# Shaping a minibinder against methylmalonyl-CoA epimerase

The target was a bacterial methylmalonyl-CoA epimerase, an enzyme that interconverts the two epimers of methylmalonyl-CoA. The binding site spanned several of its strands and the loops and helices beside them, mixing nonpolar and charged side chains.

Target sequence: MFKGIDHVSIAVENLEEAVALYVERFGACIKHREFIEKDGVEVATVDIGGMCIELVEGKRSDSPIRKFVEKRGPGIHHIAFEVDDIEAALASLEAASIQLIDKKPRAGKEGSLVAFVHPASTQKILYEIVQKNPTAR

Starting binder, a helical design of 82 residues: SKETDEEIAFLEESKKELDAEGDDITLNILVVNALALNYYYAKNYKEGEKYLKEAKVLNEKYPSIGTPYEEIKKQAKEIEAQ

In silico complex, binder last:
Amino acid sequence: MFKGIDHVSIAVENLEEAVALYVERFGACIKHREFIEKDGVEVATVDIGGMCIELVEGKRSDSPIRKFVEKRGPGIHHIAFEVDDIEAALASLEAASIQLIDKKPRAGKEGSLVAFVHPASTQKILYEIVQKNPTAR
Amino acid sequence: SKETDEEIAFLEESKKELDAEGDDITLNILVVNALALNYYYAKNYKEGEKYLKEAKVLNEKYPSIGTPYEEIKKQAKEIEAQ
Repeated sequence: MFKGIDHVSIAVENLEEAVALYVERFGACIKHREFIEKDGVEVATVDIGGMCIELVEGKRSDSPIRKFVEKRGPGIHHIAFEVDDIEAALASLEAASIQLIDKKPRAGKEGSLVAFVHPASTQKILYEIVQKNPTAR
Repeated sequence: SKETDEEIAFLEESKKELDAEGDDITLNILVVNALALNYYYAKNYKEGEKYLKEAKVLNEKYPSIGTPYEEIKKQAKEIEAQ
């Protein structure tokens, strides 16, 4: 049902320092960098051992990432799990009394289906559940 | 349904806490989108439209967070048409 971690998103105070740490000390490779002007965030996606880590810095004072860091400090913003069958996964979580934000999946990137778990039941960690289309590339 | 009403009650309590704190923008967006759809499932279109309006404002300000507003609106219309 749960296949593994699809990605980990980490909110940081200084993107260049975080990228340098991952590249120079942890041996990660930069796969993508992007500034998302409307959200006021800069993202560096790095790969270490086949695992995708999204390093994110809020560049604007009203950015959600800046607010996260101001309130909670830098750290993991959310963890995404890949599943084979998102509807079955959500039903299983609900049967276990895990609080869901999304009881039904929504469209995600590149034809995927996604749903979010409310952090109230998961030690204040925001989890994303992702089903990738097995025929999509 | 009873499950939909229970989910709405949970999400409204979460929204109340988010409004009071004002500092978890990502979770607020996710909760607003979910409230809109759950109210449509409950056939409470007055509240559903209220949250769709908030979802639109939030998506315009933070377009990369959560499901795009046009998709949320599309899903709400599909639910209403059932």

Structures and outcomes alike were computed, with predictions rather than assays deciding every comparison. Each round altered the current lead, initially the starting binder, and was judged against it.

## Helices 1 and 2 of the binder

Round 1 combined Leu27→Gln + Leu30→Lys in helix 2. Leu27 had rested against the target's His118 and Pro119, and Leu30 against its Ile101, Phe116 and Leu126. In predicted binding, the pair made the binder far inferior to the current lead. No reliable bound arrangement emerged. Polar groups probably suited this largely nonpolar patch poorly, although the two substitutions could not be judged separately.

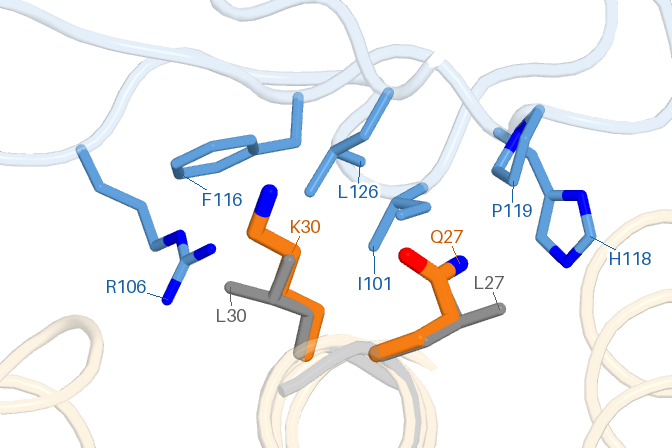
Leu27→Gln + Leu30→Lys overlaid on the earlier pose near target Ile101, Phe116, His118 and Leu126, with old side chains gray, new ones orange and target residues blue. Dashes in these pictures mark polar contacts in a single prediction; some don't hold up in repeat predictions, and the text doesn't count them.

Round 2 tried Glu3→Tyr in helix 1, where the binder's backbone had hydrogen-bonded to target Lys103. Given tyrosine, the binder was expected to bind about as before, and the lead stood. The same bond persisted, which suggested that this side chain mattered little.

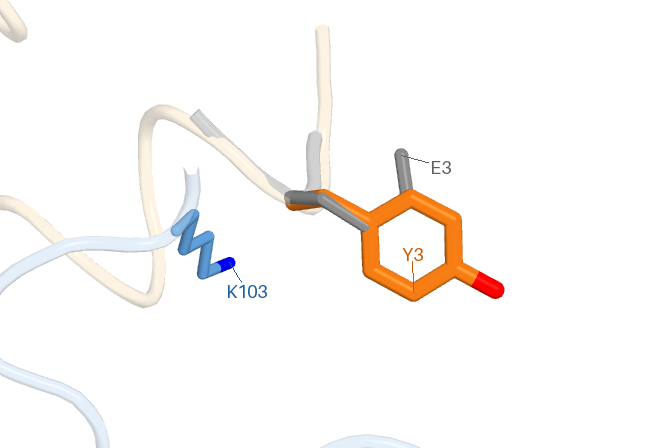
Glu3→Tyr beside target Lys103.

Round 3 made Leu27→His alone, replacing the leucine that lay on target His118 and Pro119. With histidine, the modelled binder gripped the target far worse. It had no dependable pose to inspect, but a rigid, polar ring was probably a poor match for the space leucine had filled.

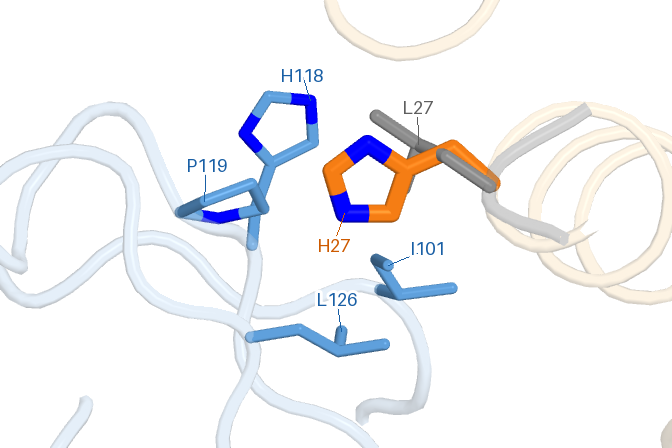
Leu27→His among target Ile101, His118, Pro119 and Leu126.

Round 4 paired Leu27→Ala + Val31→Ile. Beside Leu27's contacts with target His118 and Pro119, Val31 had only grazed Ile101 and His118. This variant was predicted to engage the target far less strongly than the lead, and could not be placed with confidence. Alanine may have left a gap that the larger neighbor could not fill, though either substitution could have contributed.

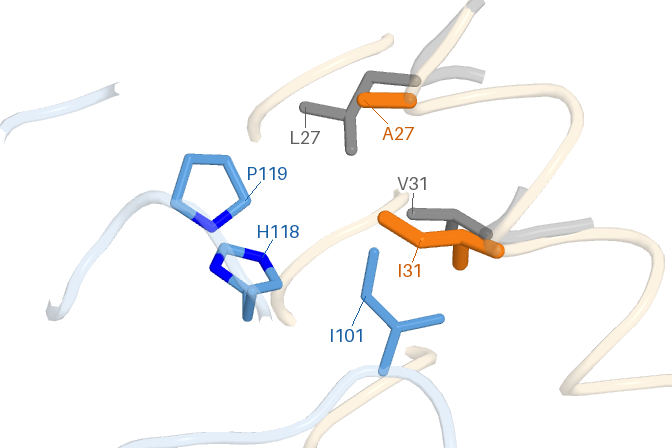
Leu27→Ala + Val31→Ile near target Ile101, His118 and Pro119.

Round 5 introduced Leu30→Val at the position touching target Ile101, Phe116 and Leu126. With valine installed, the design proved a far inferior binder in the prediction, again without a settled pose. Being nonpolar was evidently not enough. Valine is shorter than leucine, branches next to the backbone and favors helices less, so it probably fitted this patch badly.

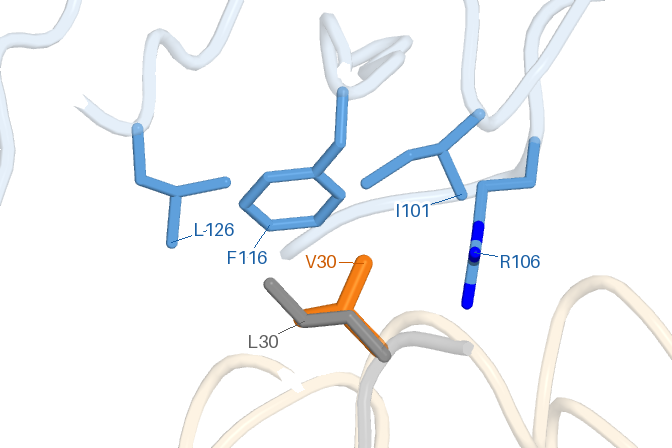
Leu30→Val facing target Ile101, Arg106, Phe116 and Leu126.

## The binder's loops and the helices beside them

Round 6 combined Ile25→Leu + Ser64→Ala. Ile25, in helix 2, had touched target Pro64 and Lys67. Ser64, in the loop after helix 3, had leaned on target Ile36 and hydrogen-bonded to Asp39 through both side chain and backbone. The pair left predicted binding on par with the lead and was not kept.

Leu25 retained Pro64, while Ala64 touched Ile36 and Asp39 and kept the backbone bond. Elsewhere, binder Tyr62 met Asp39, and binder Asp23 lost its salt bridge to target Lys71. Either the lost contacts were minor or the gains offset them.

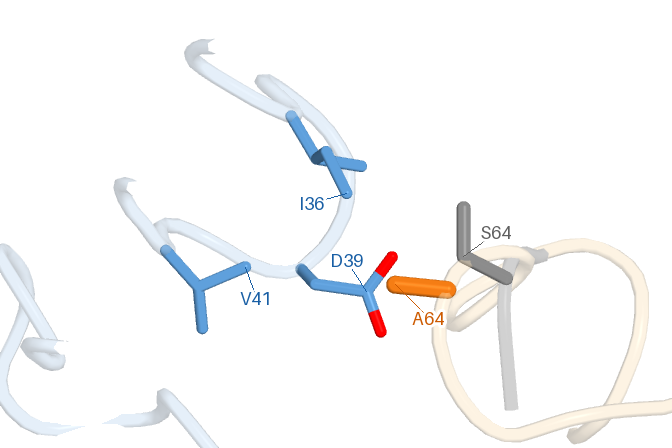
Ser64→Ala beside target Ile36, Asp39 and Val41.

Round 7 joined Phe10→Glu + Leu30→Arg. Phe10, in helix 1, had covered target Gln99, His118 and Ala120, while Leu30 sat on Ile101, Phe116 and Leu126. Given both, the binder was expected to bind far worse, and no credible complex formed. Burying charges where nonpolar groups had been was probably costly. Since Leu30→Val alone had been so damaging, this round said little about Phe10 itself.

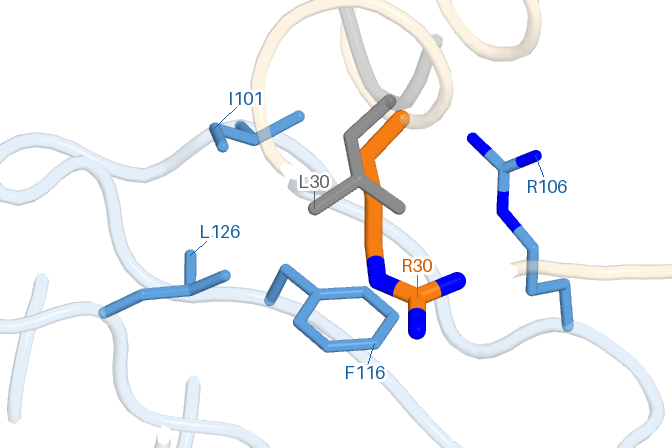
Leu30→Arg facing target Ile101, Arg106, Phe116 and Leu126.

Round 8 tested Ser14→His in helix 1, where serine had touched and hydrogen-bonded to target His118. With histidine, the binder's computed grip was far weaker. Its placement was too uncertain to read contacts from, but the ring may have been too bulky so close to His118.

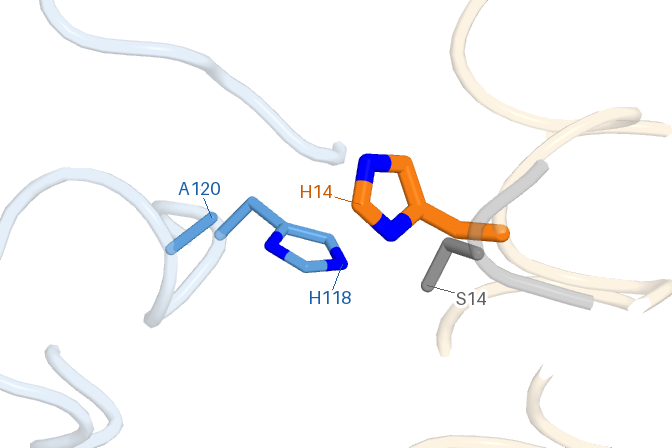
Ser14→His near target His118 and Ala120.

Round 9 made Asp23→Glu in the loop before helix 2. The aspartate had lain against target Lys71 in a salt bridge, a pairing of opposite charges. The variant was predicted to engage the target about as strongly as the lead, which stayed. Glu23 paired with target Lys67 instead, suggesting that no particular pairing was essential here.

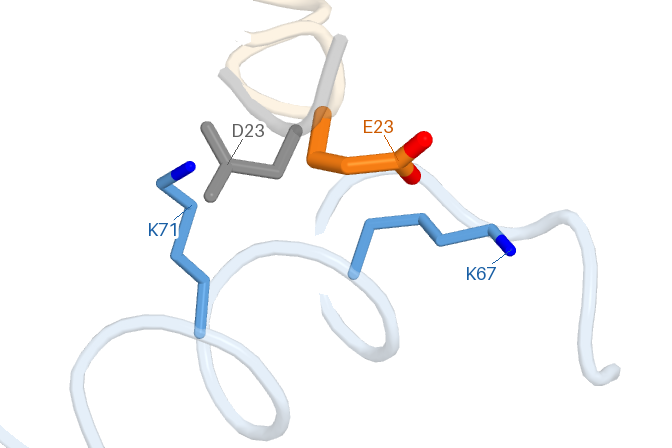
Asp23→Glu with target Lys67 and Lys71.

Round 10 introduced Lys61→Trp in helix 3, where lysine had only brushed target Lys38 and Asp39. With tryptophan installed, the design was modelled as a far inferior binder, with no trustworthy pose. Those faint contacts did not explain so large a drop. A bulky aromatic group may have disturbed the adjoining binder loop or fitted badly on this charged edge.

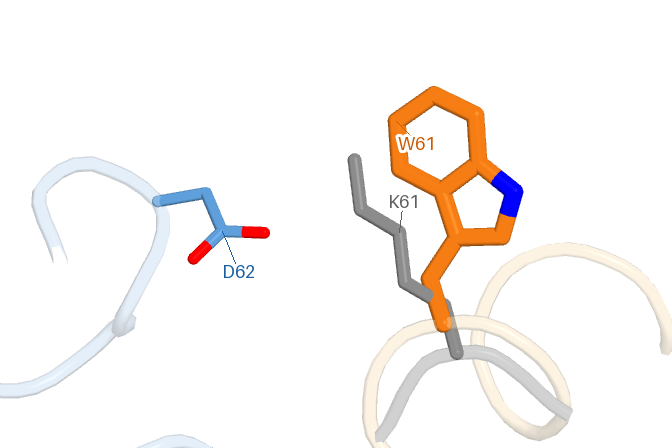
Lys61→Trp near target Asp62.

Round 11 tried Ile25→Ala, shortening the side chain that reached target Pro64 and Lys67. This made the binder inferior to the lead in predicted binding. Ala25 touched only Pro64, and binder Glu3 came near the like-charged target Glu94. Leucine had also lost Lys67 in round 6 without a net penalty, so reduced nonpolar bulk against Pro64 seemed the likelier cause.

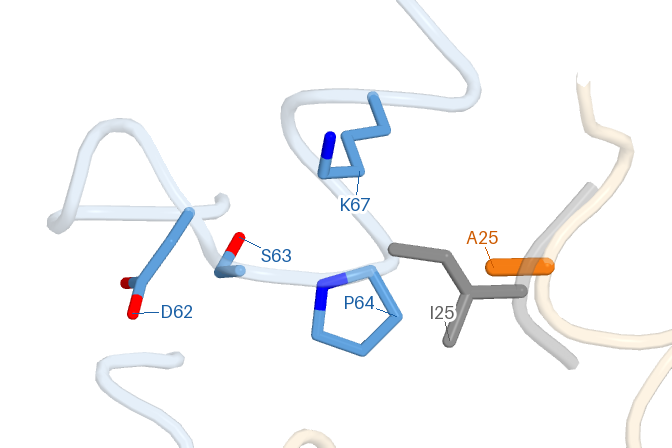
Ile25→Ala beside target Asp62, Ser63, Pro64 and Lys67.

## Around the target's Arg106, Asp39 and His118

Round 12 combined Asn33→Asp + Glu71→Asp. Asn33, in helix 2, had made only glancing contact with target Arg106, and Glu71, in helix 4, had touched target Ala107. Given both, the binder was expected to bind better, and it became the current lead.

Asp33 formed a salt bridge with Arg106, while Asp71 had no steady partner on the target. The backbone of binder Leu30 also hydrogen-bonded to Arg106, and binder Tyr62 met target Asp39. Placing a negative charge beside the arginine was the plausible explanation, but neither substitution was tested alone.

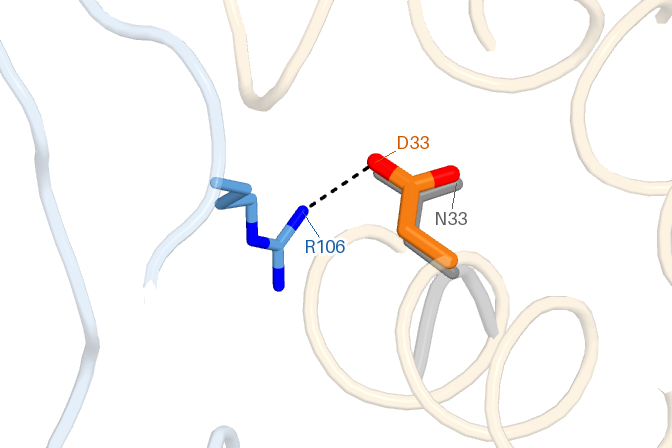
Asn33→Asp beside target Arg106.

Round 13 made Pro63→Asn in the loop after helix 3, where proline had rested on target Lys38. With asparagine, the modelled binder gripped the target better, and this design took over as lead.

Asn63 kept the Lys38 contact and added a backbone hydrogen bond to target Asp39. Binder Ser64 gave up its bonds to Asp39, and Tyr62 its contact there. Meanwhile, binder Asn59 hydrogen-bonded to Lys38 and Ile65 settled on target His78 and Phe116. Proline restricts the backbone and lacks an amide hydrogen to donate, so replacing it probably let the loop reseat more favorably.

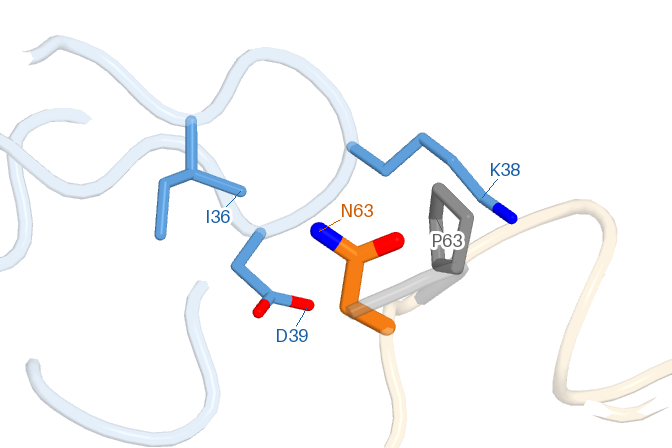
Pro63→Asn with target Ile36, Lys38 and Asp39.

Round 14 reversed a charge with Asp23→Arg, at the residue paired with target Lys71. The variant's predicted engagement was about as strong as the lead's, and it was not adopted. Arg23 still lay against Lys71 and hydrogen-bonded to the backbone of target Glu70, while binder Lys61 touched target Asp62. With either charge tolerated, the original salt bridge appeared dispensable.

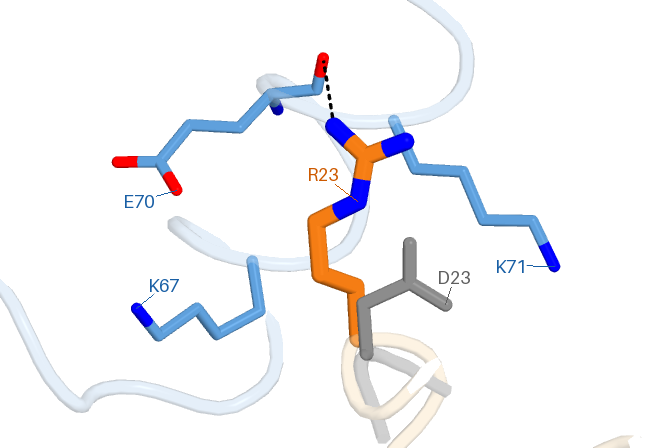
Asp23→Arg near target Lys67, Glu70 and Lys71.

Round 15 tested Ser14→Val, replacing the hydroxyl that hydrogen-bonded to target His118. With valine installed, the design was a superior binder by prediction and became the lead. Val14 nestled against His118, binder Leu27 lost its contact with that residue, and binder Leu11 reached target Ile101. Taken with the histidine of round 8, this suggested room for a compact nonpolar group but not a ring, and no need for the hydrogen bond.

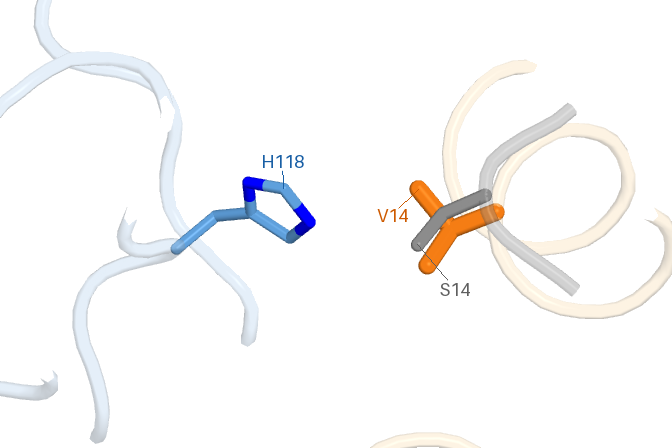
Ser14→Val against target His118.

Round 16 paired Tyr41→Arg + Ile65→Leu. Tyr41, in helix 2, had lain along target Lys104, and loop residue Ile65 on target His78 and Phe116. Together they left predicted binding inferior to the lead's and were dropped.

Both new residues kept those partners, binder Asp33 pressed against Arg106, and Ser64 regained its backbone bond to Asp39. However, hydrogen bonds were lost from binder Thr26, Tyr62 and Asn63 to target His77, Asp62 and Asp39, respectively. Leucine's different branching may have shifted the loop, or arginine may have been repelled by Lys104; the round could not distinguish these.

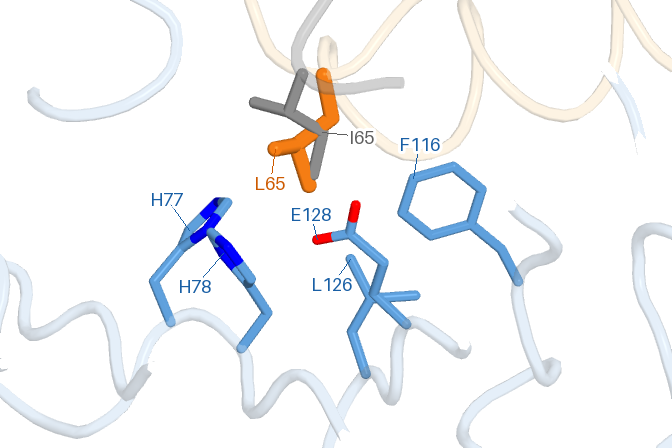
Ile65→Leu among target His77, His78, Phe116, Leu126 and Glu128.

Round 17 made Lys61→Arg, where lysine had skimmed target Lys38, Asp39 and Arg60. Given arginine, the binder was expected to bind much as before, so the lead was unchanged. Arg61 formed a salt bridge with target Asp62, but such pairs often gain little when exposed to water. Unlike tryptophan, another flexible, charged side chain seemed easy to accommodate.

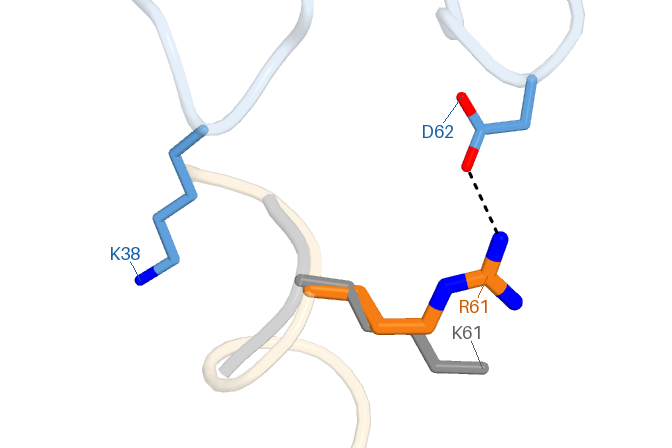
Lys61→Arg near target Lys38 and Asp62.

## The whole interface

The best design overall came from round 15 and carried Ser14→Val + Asn33→Asp + Pro63→Asn + Glu71→Asp. It was predicted to bind far better than the starting binder, with a confidently modelled interface.

Final binder: SKETDEEIAFLEEVKKELDAEGDDITLNILVVDALALNYYYAKNYKEGEKYLKEAKVLNEKYNSIGTPYEDIKKQAKEIEAQ

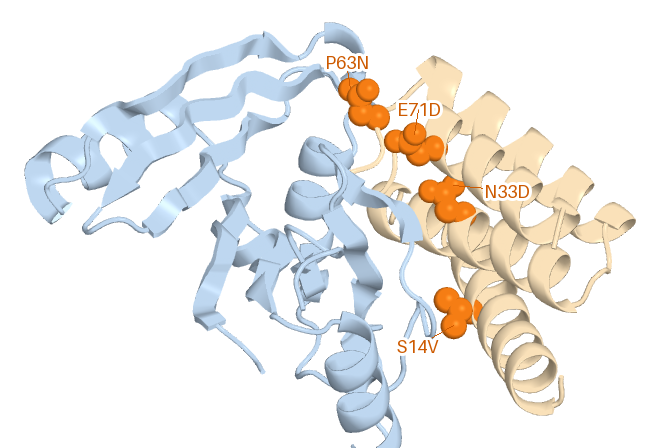
The final complex, with the target pale blue, the binder pale orange and side chains that differ from the start as orange spheres.

The predictions favored a nonpolar center with closely matched shapes. Binder Leu27 and Leu30 anchored it, finally against target Ile101 and Pro119, and Phe116 and Leu126, respectively. Beside them, compact valine was preferred at binder position 14 against target His118, and position 25 favored isoleucine or leucine bulk against Pro64. Binder Phe10, Tyr41 and Ile65 also lined the interface, though none was tested alone.

Around that center, the predictions favored asparagine over proline at binder position 63, hydrogen-bonding to target Asp39. They probably also favored an acid at position 33 facing target Arg106, although it arrived together with Asp71. Binder positions 3 and 23 were permissive, and position 61 accepted lysine or arginine.

The changes to avoid, by these predictions, were polar or smaller replacements for the two leucines, alanine at position 25, bulky rings at positions 14 and 61, and the combination Tyr41→Arg + Ile65→Leu.